The target is a PRD domain-containing protein from Erysipelotrichaceae.

Target sequence: MTLKAIIGIIEMSIYNILYNGDKMLKDRIEILRSAAVINDDVAQYVNKVIDTLQEYEFDESKMEMFTTHLAMAVQRIMVSGSVEQLDDSIWSEVQAFDTFNEAKKVYTNITSDTPVQIPESEEKFLLMHLCNLLQKEC

Starting nanobody (numbered sequentially along the chain, not by an antibody scheme): EVQLVESGGGLVQAGGSLRLSCAASGFTYSDSYFGWYRQAPGKQRVVVASIFLETLIRYPDSVKGRFTISRDNAKNTVYLQMNSLKPEDTAVYYCAKGSFSGSSNKHWGQGTQVTVSS

Modelled complex:
Amino acid sequence: MTLKAIIGIIEMSIYNILYNGDKMLKDRIEILRSAAVINDDVAQYVNKVIDTLQEYEFDESKMEMFTTHLAMAVQRIMVSGSVEQLDDSIWSEVQAFDTFNEAKKVYTNITSDTPVQIPESEEKFLLMHLCNLLQKEC
Amino acid sequence: EVQLVESGGGLVQAGGSLRLSCAASGFTYSDSYFGWYRQAPGKQRVVVASIFLETLIRYPDSVKGRFTISRDNAKNTVYLQMNSLKPEDTAVYYCAKGSFSGSSNKHWGQGTQVTVSS
Repeated sequence: MTLKAIIGIIEMSIYNILYNGDKMLKDRIEILRSAAVINDDVAQYVNKVIDTLQEYEFDESKMEMFTTHLAMAVQRIMVSGSVEQLDDSIWSEVQAFDTFNEAKKVYTNITSDTPVQIPESEEKFLLMHLCNLLQKEC
Repeated sequence: EVQLVESGGGLVQAGGSLRLSCAASGFTYSDSYFGWYRQAPGKQRVVVASIFLETLIRYPDSVKGRFTISRDNAKNTVYLQMNSLKPEDTAVYYCAKGSFSGSSNKHWGQGTQVTVSS
């Protein structure tokens, strides 16, 4: 089985979780933990972030996407996995959003307690998701 | 594997409108980047519309208010509605799909020619 095929299977599994989006955020994290996609430390951390962000009353669908991404990113870091850098032109667009400065503040708040040291490559993707969370619907 | 096919280009008078389509084959995810780029002869390819995570949209000032990006997930298709076209919009237009990683993080279509005559 090729690396591309394995990545495709993982992405399809995440896709199925998102399409069952009526479940509470922590129920989604427990599904990942019970299936051994993430370990207990990752699940505990992400549940703490969910609690921390509850007061913002972010859109539920965006929170489902963000918390799933956060769980996968932290688990990837723990097992010495890596991601390639976000494309520089895409990163330049992310930095141009009105929500970017607030996204950095939220990022600092939620990552102060991470069980891992988050590399720049993962930080950029998390900031993109936080910009999305902070964007108000028109 | 993702393949992108652009269509909808052509010749149009200044002030006119065109709608470009980008049909994506293969599996696509809601957390992907889609963008429309254009390249005039002798110039570098530049972005004219971007959509992140389905709802996060950006336009450069040169096309803001005239161009609209949208996507139809049921058809795996991304659109660019171009209104109030100007001769300066003449270019080959490319659809791009990005992943979150790598120096090879974009997949490109073949391009579709848009020509705006005065």

The structures and outcomes here all come from a structural model, so treat them as plausible predictions that no experiment has checked.

Step 1 is L56→D, in the nanobody's CDR2, and it ranks worse than the starting design, which serves as the baseline. The change replaces a hydrophobic side chain with a charged one of similar shape. Aspartate is costly to bury without a polar partner, which could matter here, but neither design can be placed reliably on the target, so there are no contacts to test that idea against.

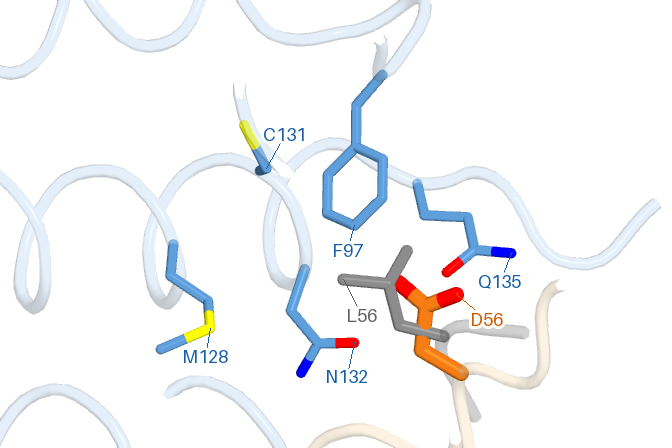
L56→D beside target F97, M128 and N132, with the old side chain in gray, the new one in orange and the target's residues in blue. Throughout, dashed lines are the polar contacts of just the one model drawn; the text counts only contacts that most of the models share.

Step 2, F52→E, is expected to give a weaker binder than the baseline. This CDR2 position trades an aromatic ring for a flexible, negatively charged side chain. The binding geometry is uncertain before and after, so a preference for something nonpolar at 52 is only an inference from the ranking.

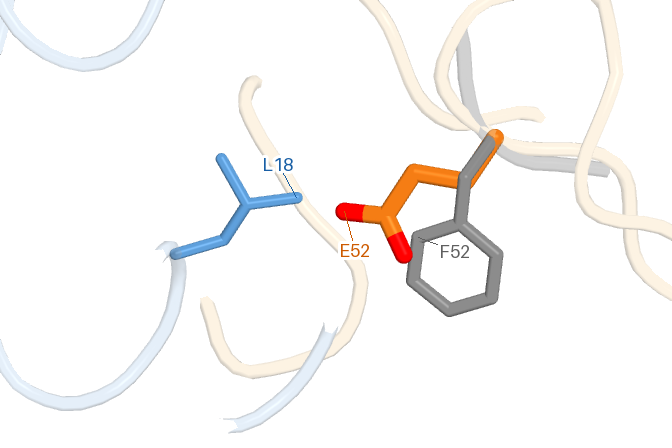
F52→E near target L18, with the old binder superimposed on the variant's pose.

Step 3 combines R58→N + S101→G, and the pair ranks worse. CDR2 gives up a long, positive side chain for a short amide, while CDR3 loses a hydroxyl and gains backbone freedom. With no dependable picture of the complex, I can't say which change is responsible.

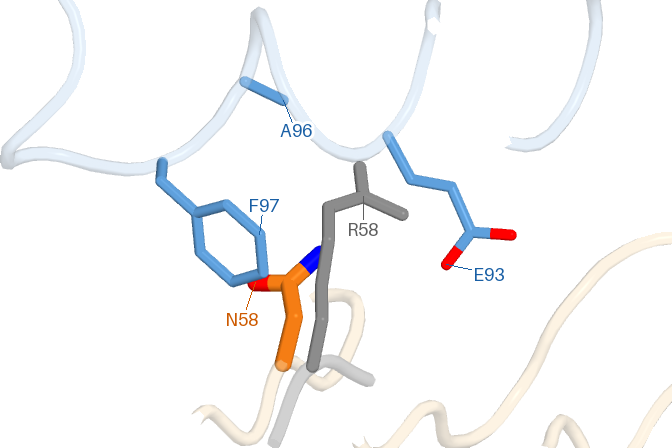
R58→N, shown with target E93, A96 and F97.

In step 4, R58→D alone also ranks below the baseline. This reverses the charge at 58 and shortens the side chain considerably. A short acid seems to be no improvement on arginine here, though the docking is too uncertain to tell whether length or charge is the problem.

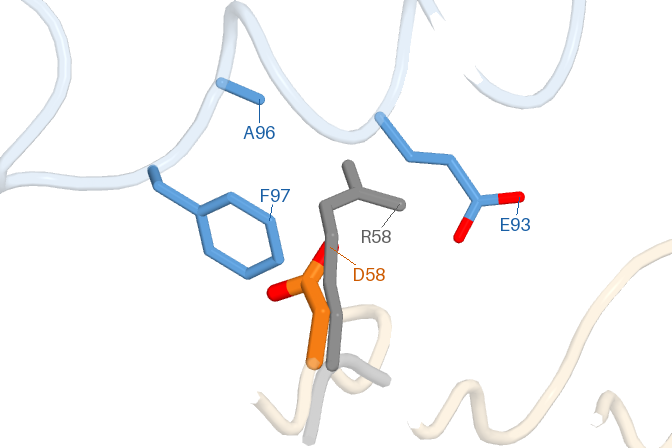
R58→D alongside target E93, A96 and F97.

Step 5 is D31→F + L56→Y, for which the prediction is a weaker binder. It puts aromatic rings into both CDR1 and CDR2, in place of an acid and a leucine. Aromatics are common in antibody interfaces, but they need a surface that fits them, and adding these does not settle the nanobody into a defined orientation.

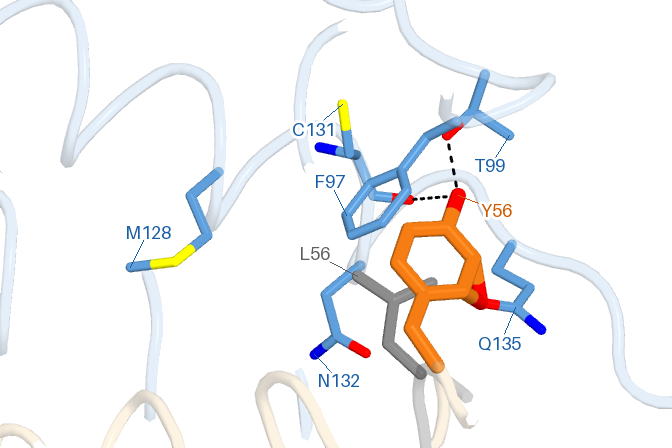
L56→Y among target F97, M128, C131, N132 and Q135.

With S50→M, step 6 ranks worse. A small hydroxyl side chain at the start of CDR2 becomes a longer, largely nonpolar one. The cost might come from the added bulk or from the lost ability to donate a hydrogen bond, but there are no trustworthy contacts to decide between them.

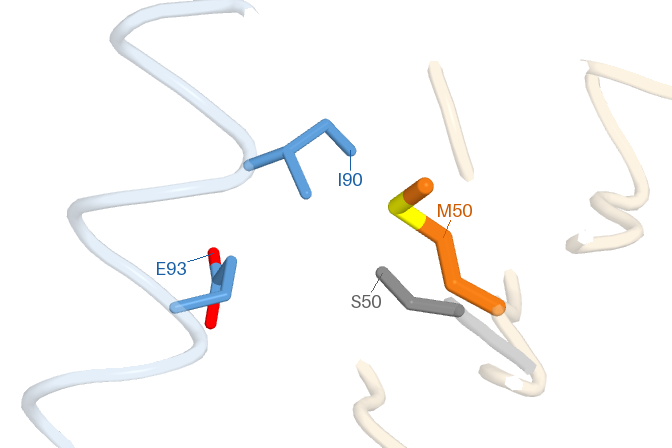
S50→M next to target I90 and E93.

Step 7 makes Y33→I + S101→K and is expected to bind more weakly than the baseline. CDR1 loses both a ring and a hydroxyl, and CDR3 picks up a long, positive side chain. The nanobody's placement is still unresolved, and either change could account for the drop.

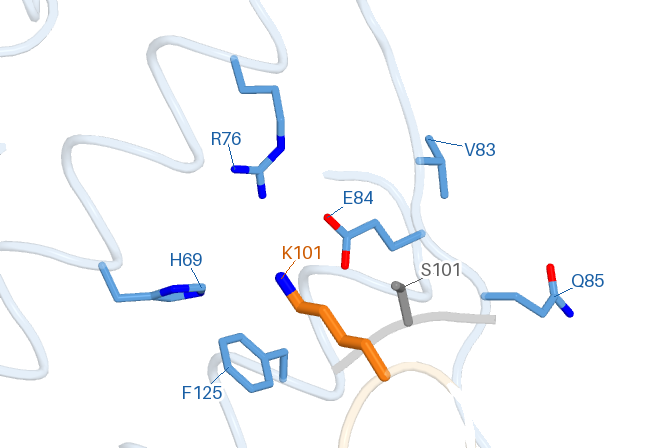
S101→K with target H69, R76, E84, Q85 and F125.

Step 8 is the single change Y33→V, which ranks worse. Valine keeps some hydrophobic character in CDR1 but has far less reach than tyrosine and no polar tip. Although the complex remains ill defined, the result suggests that a small greasy residue is not enough at 33.

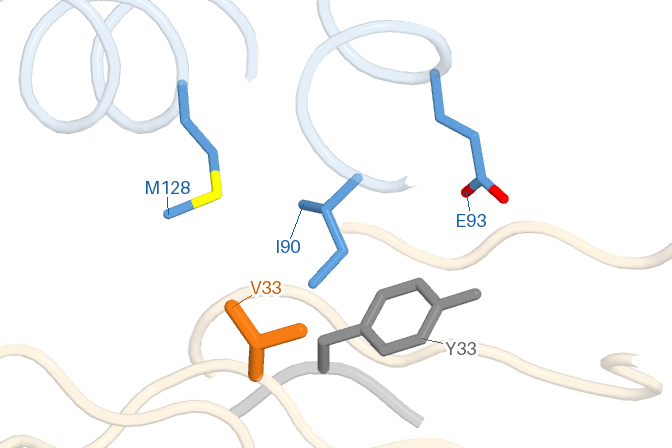
Y33→V near target I90, E93 and M128.

For step 9, S99→I + S101→L, the expectation is again a weaker binder. Both CDR3 serines become branched hydrophobic residues, and the nanobody still has no clear way of sitting on the target. Extra nonpolar surface generally helps only when it has something to bury against, but there are no reliable contacts to show whether that is the issue.

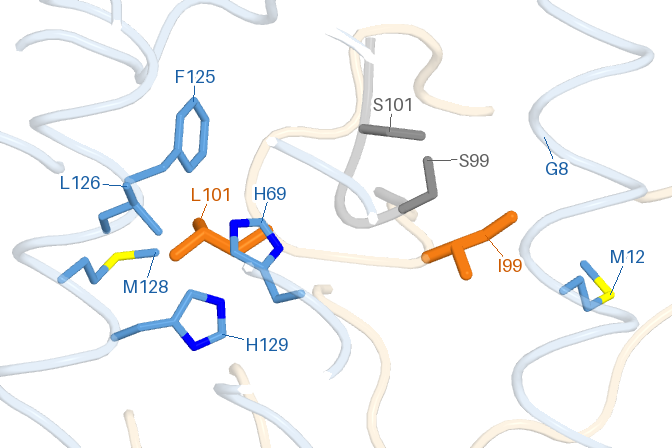
S99→I + S101→L with target M12, H69, F125 and H129, the old binder overlaid on the variant's pose.

Step 10, Y33→F + S101→T, ranks worse, so the starting design remains the baseline. Both changes are conservative: one removes a hydroxyl from CDR1 and the other adds a methyl group to CDR3. The outcome would fit a role for the tyrosine hydroxyl, but the threonine could equally be at fault, and the binding mode is still uncertain.

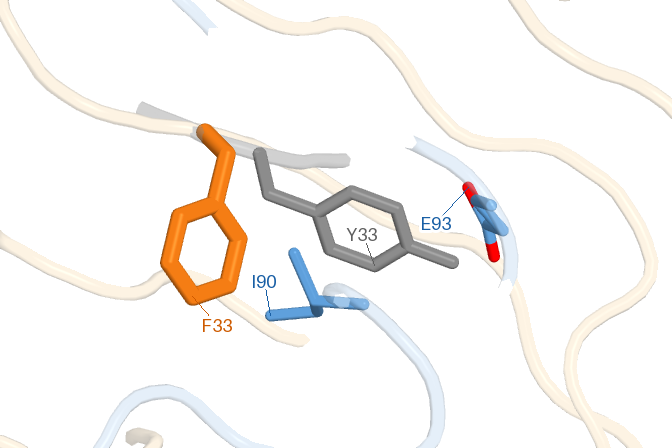
Y33→F beside target I90 and E93.

Step 11 is S50→H + R58→Y, and it ranks far better than the baseline. The nanobody now takes up a well-defined position on the target, with both new CDR2 residues meeting the same helix residue, target E93. Binder H50 hydrogen bonds to this glutamate and rests against it, and binder Y58 lies against it too.

The chemistry makes sense, since glutamate offers a carboxylate for hydrogen bonding and a short aliphatic stretch that a ring can cover. The changes arrive together, however, so neither can claim the gain alone. Both carry forward into the new baseline.

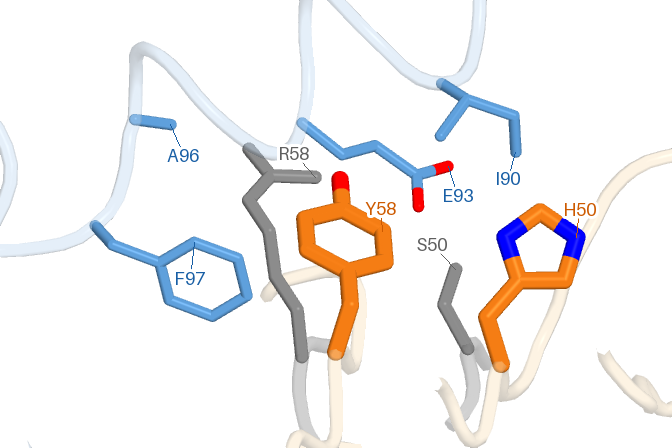
S50→H + R58→Y with target I90, E93, A96 and F97.

Step 12 applies Y33→G + G102→Q, and the result is expected to be a far weaker binder. In the baseline, binder Y33 sits against target I90, while G102 in CDR3 only grazes the target loop at E84 and Q85. The variant no longer has a reliable placement.

Glycine at 33 removes the whole side chain that covers target I90, a plausible cause given that valine there also ranks worse. Glutamine at 102 might additionally crowd the target loop or restrict the shape of CDR3, and this step cannot separate the effects.

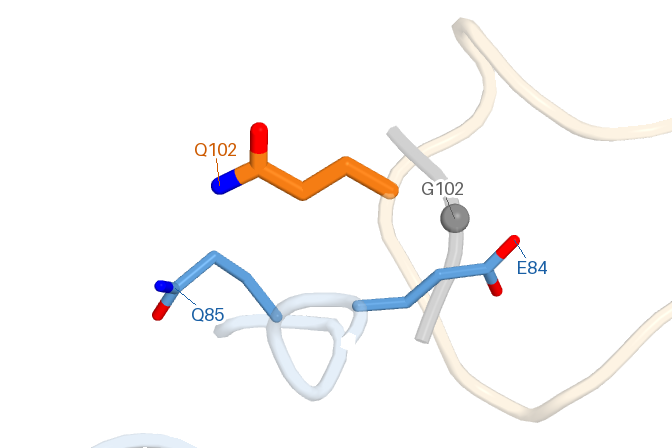
G102→Q next to target E84 and Q85.

In step 13, L56→Q + Y58→H ranks far worse than the baseline. Beforehand, binder L56 contacts target F97 and N132, and binder Y58 lies along target E93. Afterwards, the binding mode becomes uncertain.

Glutamine puts a polar amide where leucine meets a phenyl ring, and histidine offers a smaller, more polar ring than tyrosine. Either could undermine the CDR2 contact surface. Read alongside step 1, this is consistent with position 56 preferring leucine to a polar residue.

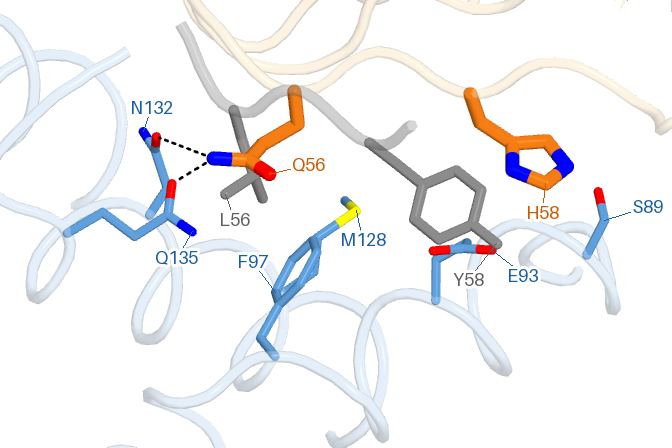
L56→Q + Y58→H among target E93, F97, N132 and Q135.

Step 14 is L53→I, which is expected to weaken binding. This CDR2 leucine reaches target M65, M128, H129 and N132. Isoleucine keeps H129 and N132 but loses the methionines. Elsewhere, a backbone hydrogen bond from binder T55 to target Q135 disappears, and binder F52 picks up contact with target E93.

Leucine and isoleucine are isomers, so shape is the likely explanation. Leucine branches farther from the backbone, which seems to put its bulk where the target's methionines can reach it.

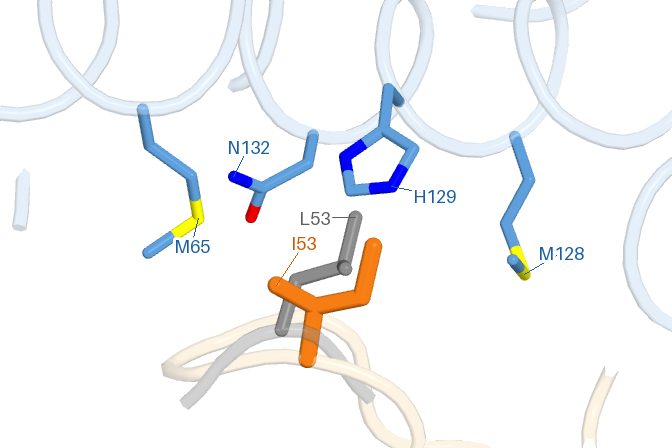
L53→I surrounded by target M65, M128, H129 and N132.

Step 15, F52→I, ranks better than the baseline. Isoleucine touches the same hydrophobic target residues as phenylalanine, namely I90, F97 and M128, so its own partners don't explain the gain. The differences lie farther along CDR2. Binder T55 gains a hydrogen bond to target K62 and loses its backbone hydrogen bond to Q135, binder L56 gains contact with target Q135, and binder L53 loses contact with target M65.

My reading is that the smaller side chain still serves the nonpolar patch, as the glutamate of step 2 would not, while letting the loop sit a little differently. I52 joins the baseline.

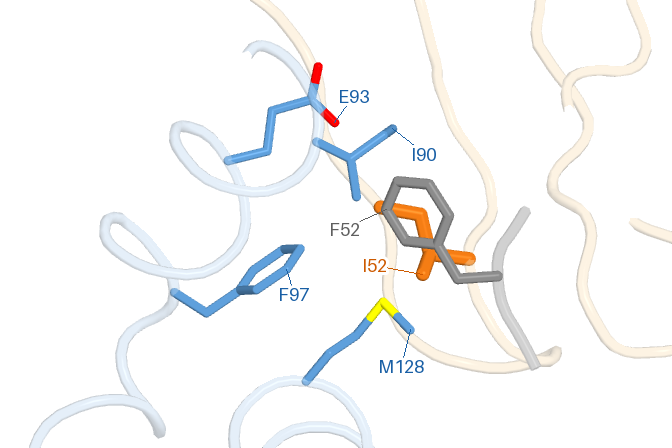
F52→I with target I90, E93, F97 and M128.

Step 16 restores the original serine with H50→S, and it ranks worse. Serine still hydrogen bonds to target E93 but lacks the packing that the histidine ring provides. Binder Y33 gains a hydrogen bond to target E93, and binder Y58 reaches target A96. Against that, binder T55 loses both its hydrogen bond and its packing with target K62, and binder F100 comes away from target F125.

The losses apparently outweigh the gains. A single change in CDR2 can evidently shift contacts in the other loops as well. The baseline keeps H50.

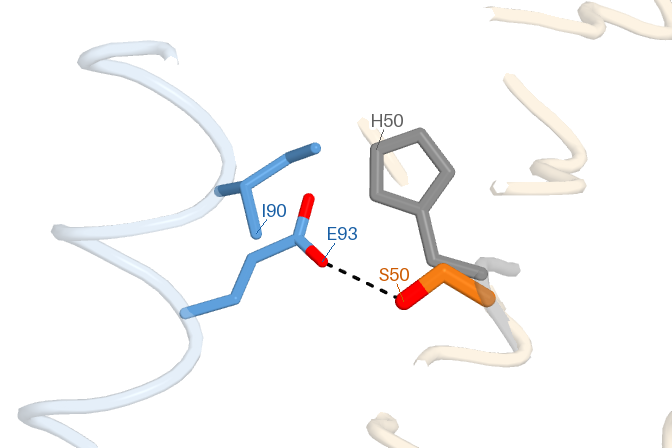
H50→S beside target I90 and E93.

Step 17 is H50→S + G98→A, and this pair is expected to be a stronger binder than the baseline. Binder S50 keeps the hydrogen bond to target E93. In CDR3, G98 has no consistent contact with the target, and A98 only brushes target I90. Binder Y33 now both hydrogen bonds to and rests against target E93, and the framework residue Y37 gains a hydrogen bond to target S89. In exchange, binder I52 loses contact with target I90, and a main-chain hydrogen bond between binder F100 and target D87 is lost.

Because H50→S alone ranks worse against the same baseline, the improvement can be traced to adding G98→A, at least with serine at 50. Its faint direct contact seems too small to explain that. Alanine may instead stiffen the base of CDR3 or support neighboring side chains. Both changes carry forward.

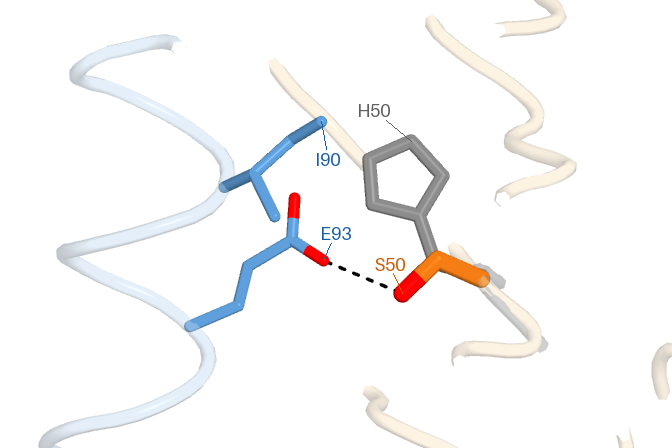
The H50→S part of the pair, shown with target I90 and E93.

With L53→D, step 18 ranks far worse. In the baseline, binder L53 nestles among target M65, M128, H129 and N132, whereas the aspartate variant cannot be placed with any certainty. A carboxylate would probably have to shed its water to lie against the methionines, with little in return. Together with the isoleucine result, this suggests that 53 needs both hydrophobicity and a suitable shape.

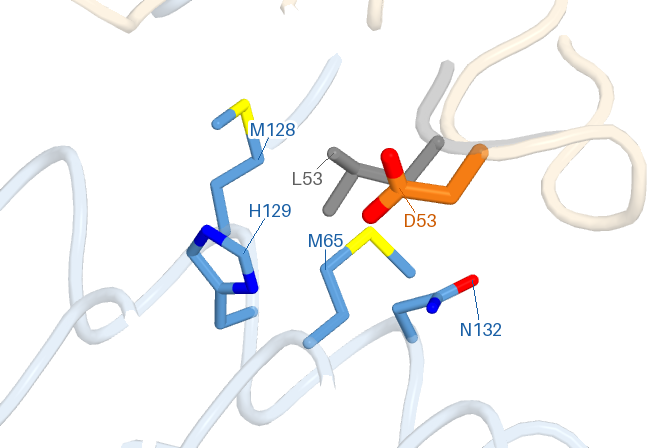
L53→D with target M65, M128, H129 and N132, the variant superimposed on the earlier design's pose.

The best design overall is the one from step 17. It differs from the start by F52→I + R58→Y + G98→A, ranks far better, and has a well-defined predicted interface.

Final sequence: EVQLVESGGGLVQAGGSLRLSCAASGFTYSDSYFGWYRQAPGKQRVVVASIILETLIYYPDSVKGRFTISRDNAKNTVYLQMNSLKPEDTAVYYCAKASFSGSSNKHWGQGTQVTVSS

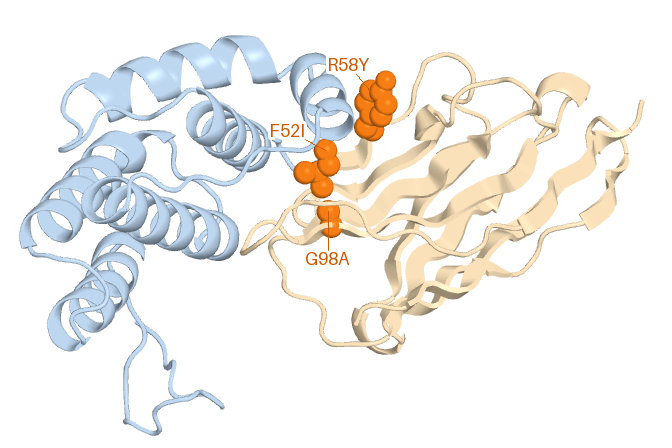
The whole final complex, with the target in pale blue, the binder in pale orange and the side chains that differ from the start as orange spheres.

Against this target, the predictions favor well-fitted aliphatic side chains in CDR2. Binder I52 meets target F97 and M128, binder L53 meets target M65, M128, H129 and N132, and binder L56 meets target F97, C131, N132 and Q135. From CDR3, F100 extends the nonpolar cover over target L86, I90, F125 and M128.

They also favor rings and hydrogen bond donors around target E93. Binder Y33 and S50 bond to it while Y33, V47 and Y58 lie against it, with Y33 also covering target I90 and Y58 reaching target A96 and F97. The choice at binder position 50 should be read together with 98: histidine ranks above serine when 98 is glycine, serine with alanine ranks above both, and histidine with alanine is untested. Polar contacts complete the modelled interface, though no step changes these residues directly. Binder Y37 and K106 bond to target S89, K106 forms a salt bridge with target D87, S104 bonds to the backbone of target Q85, and T55 bonds to target N132.

In the binder, the predictions argue against acids at 52, 53, 56 or 58, a smaller residue at 33, and even the modest switch to isoleucine at 53. They don't reward hydrophobic bulk for its own sake either. What they favor is nonpolar side chains shaped to the target's F97 and M128 patch, next to tyrosines and a small hydrogen bond donor arranged around its E93.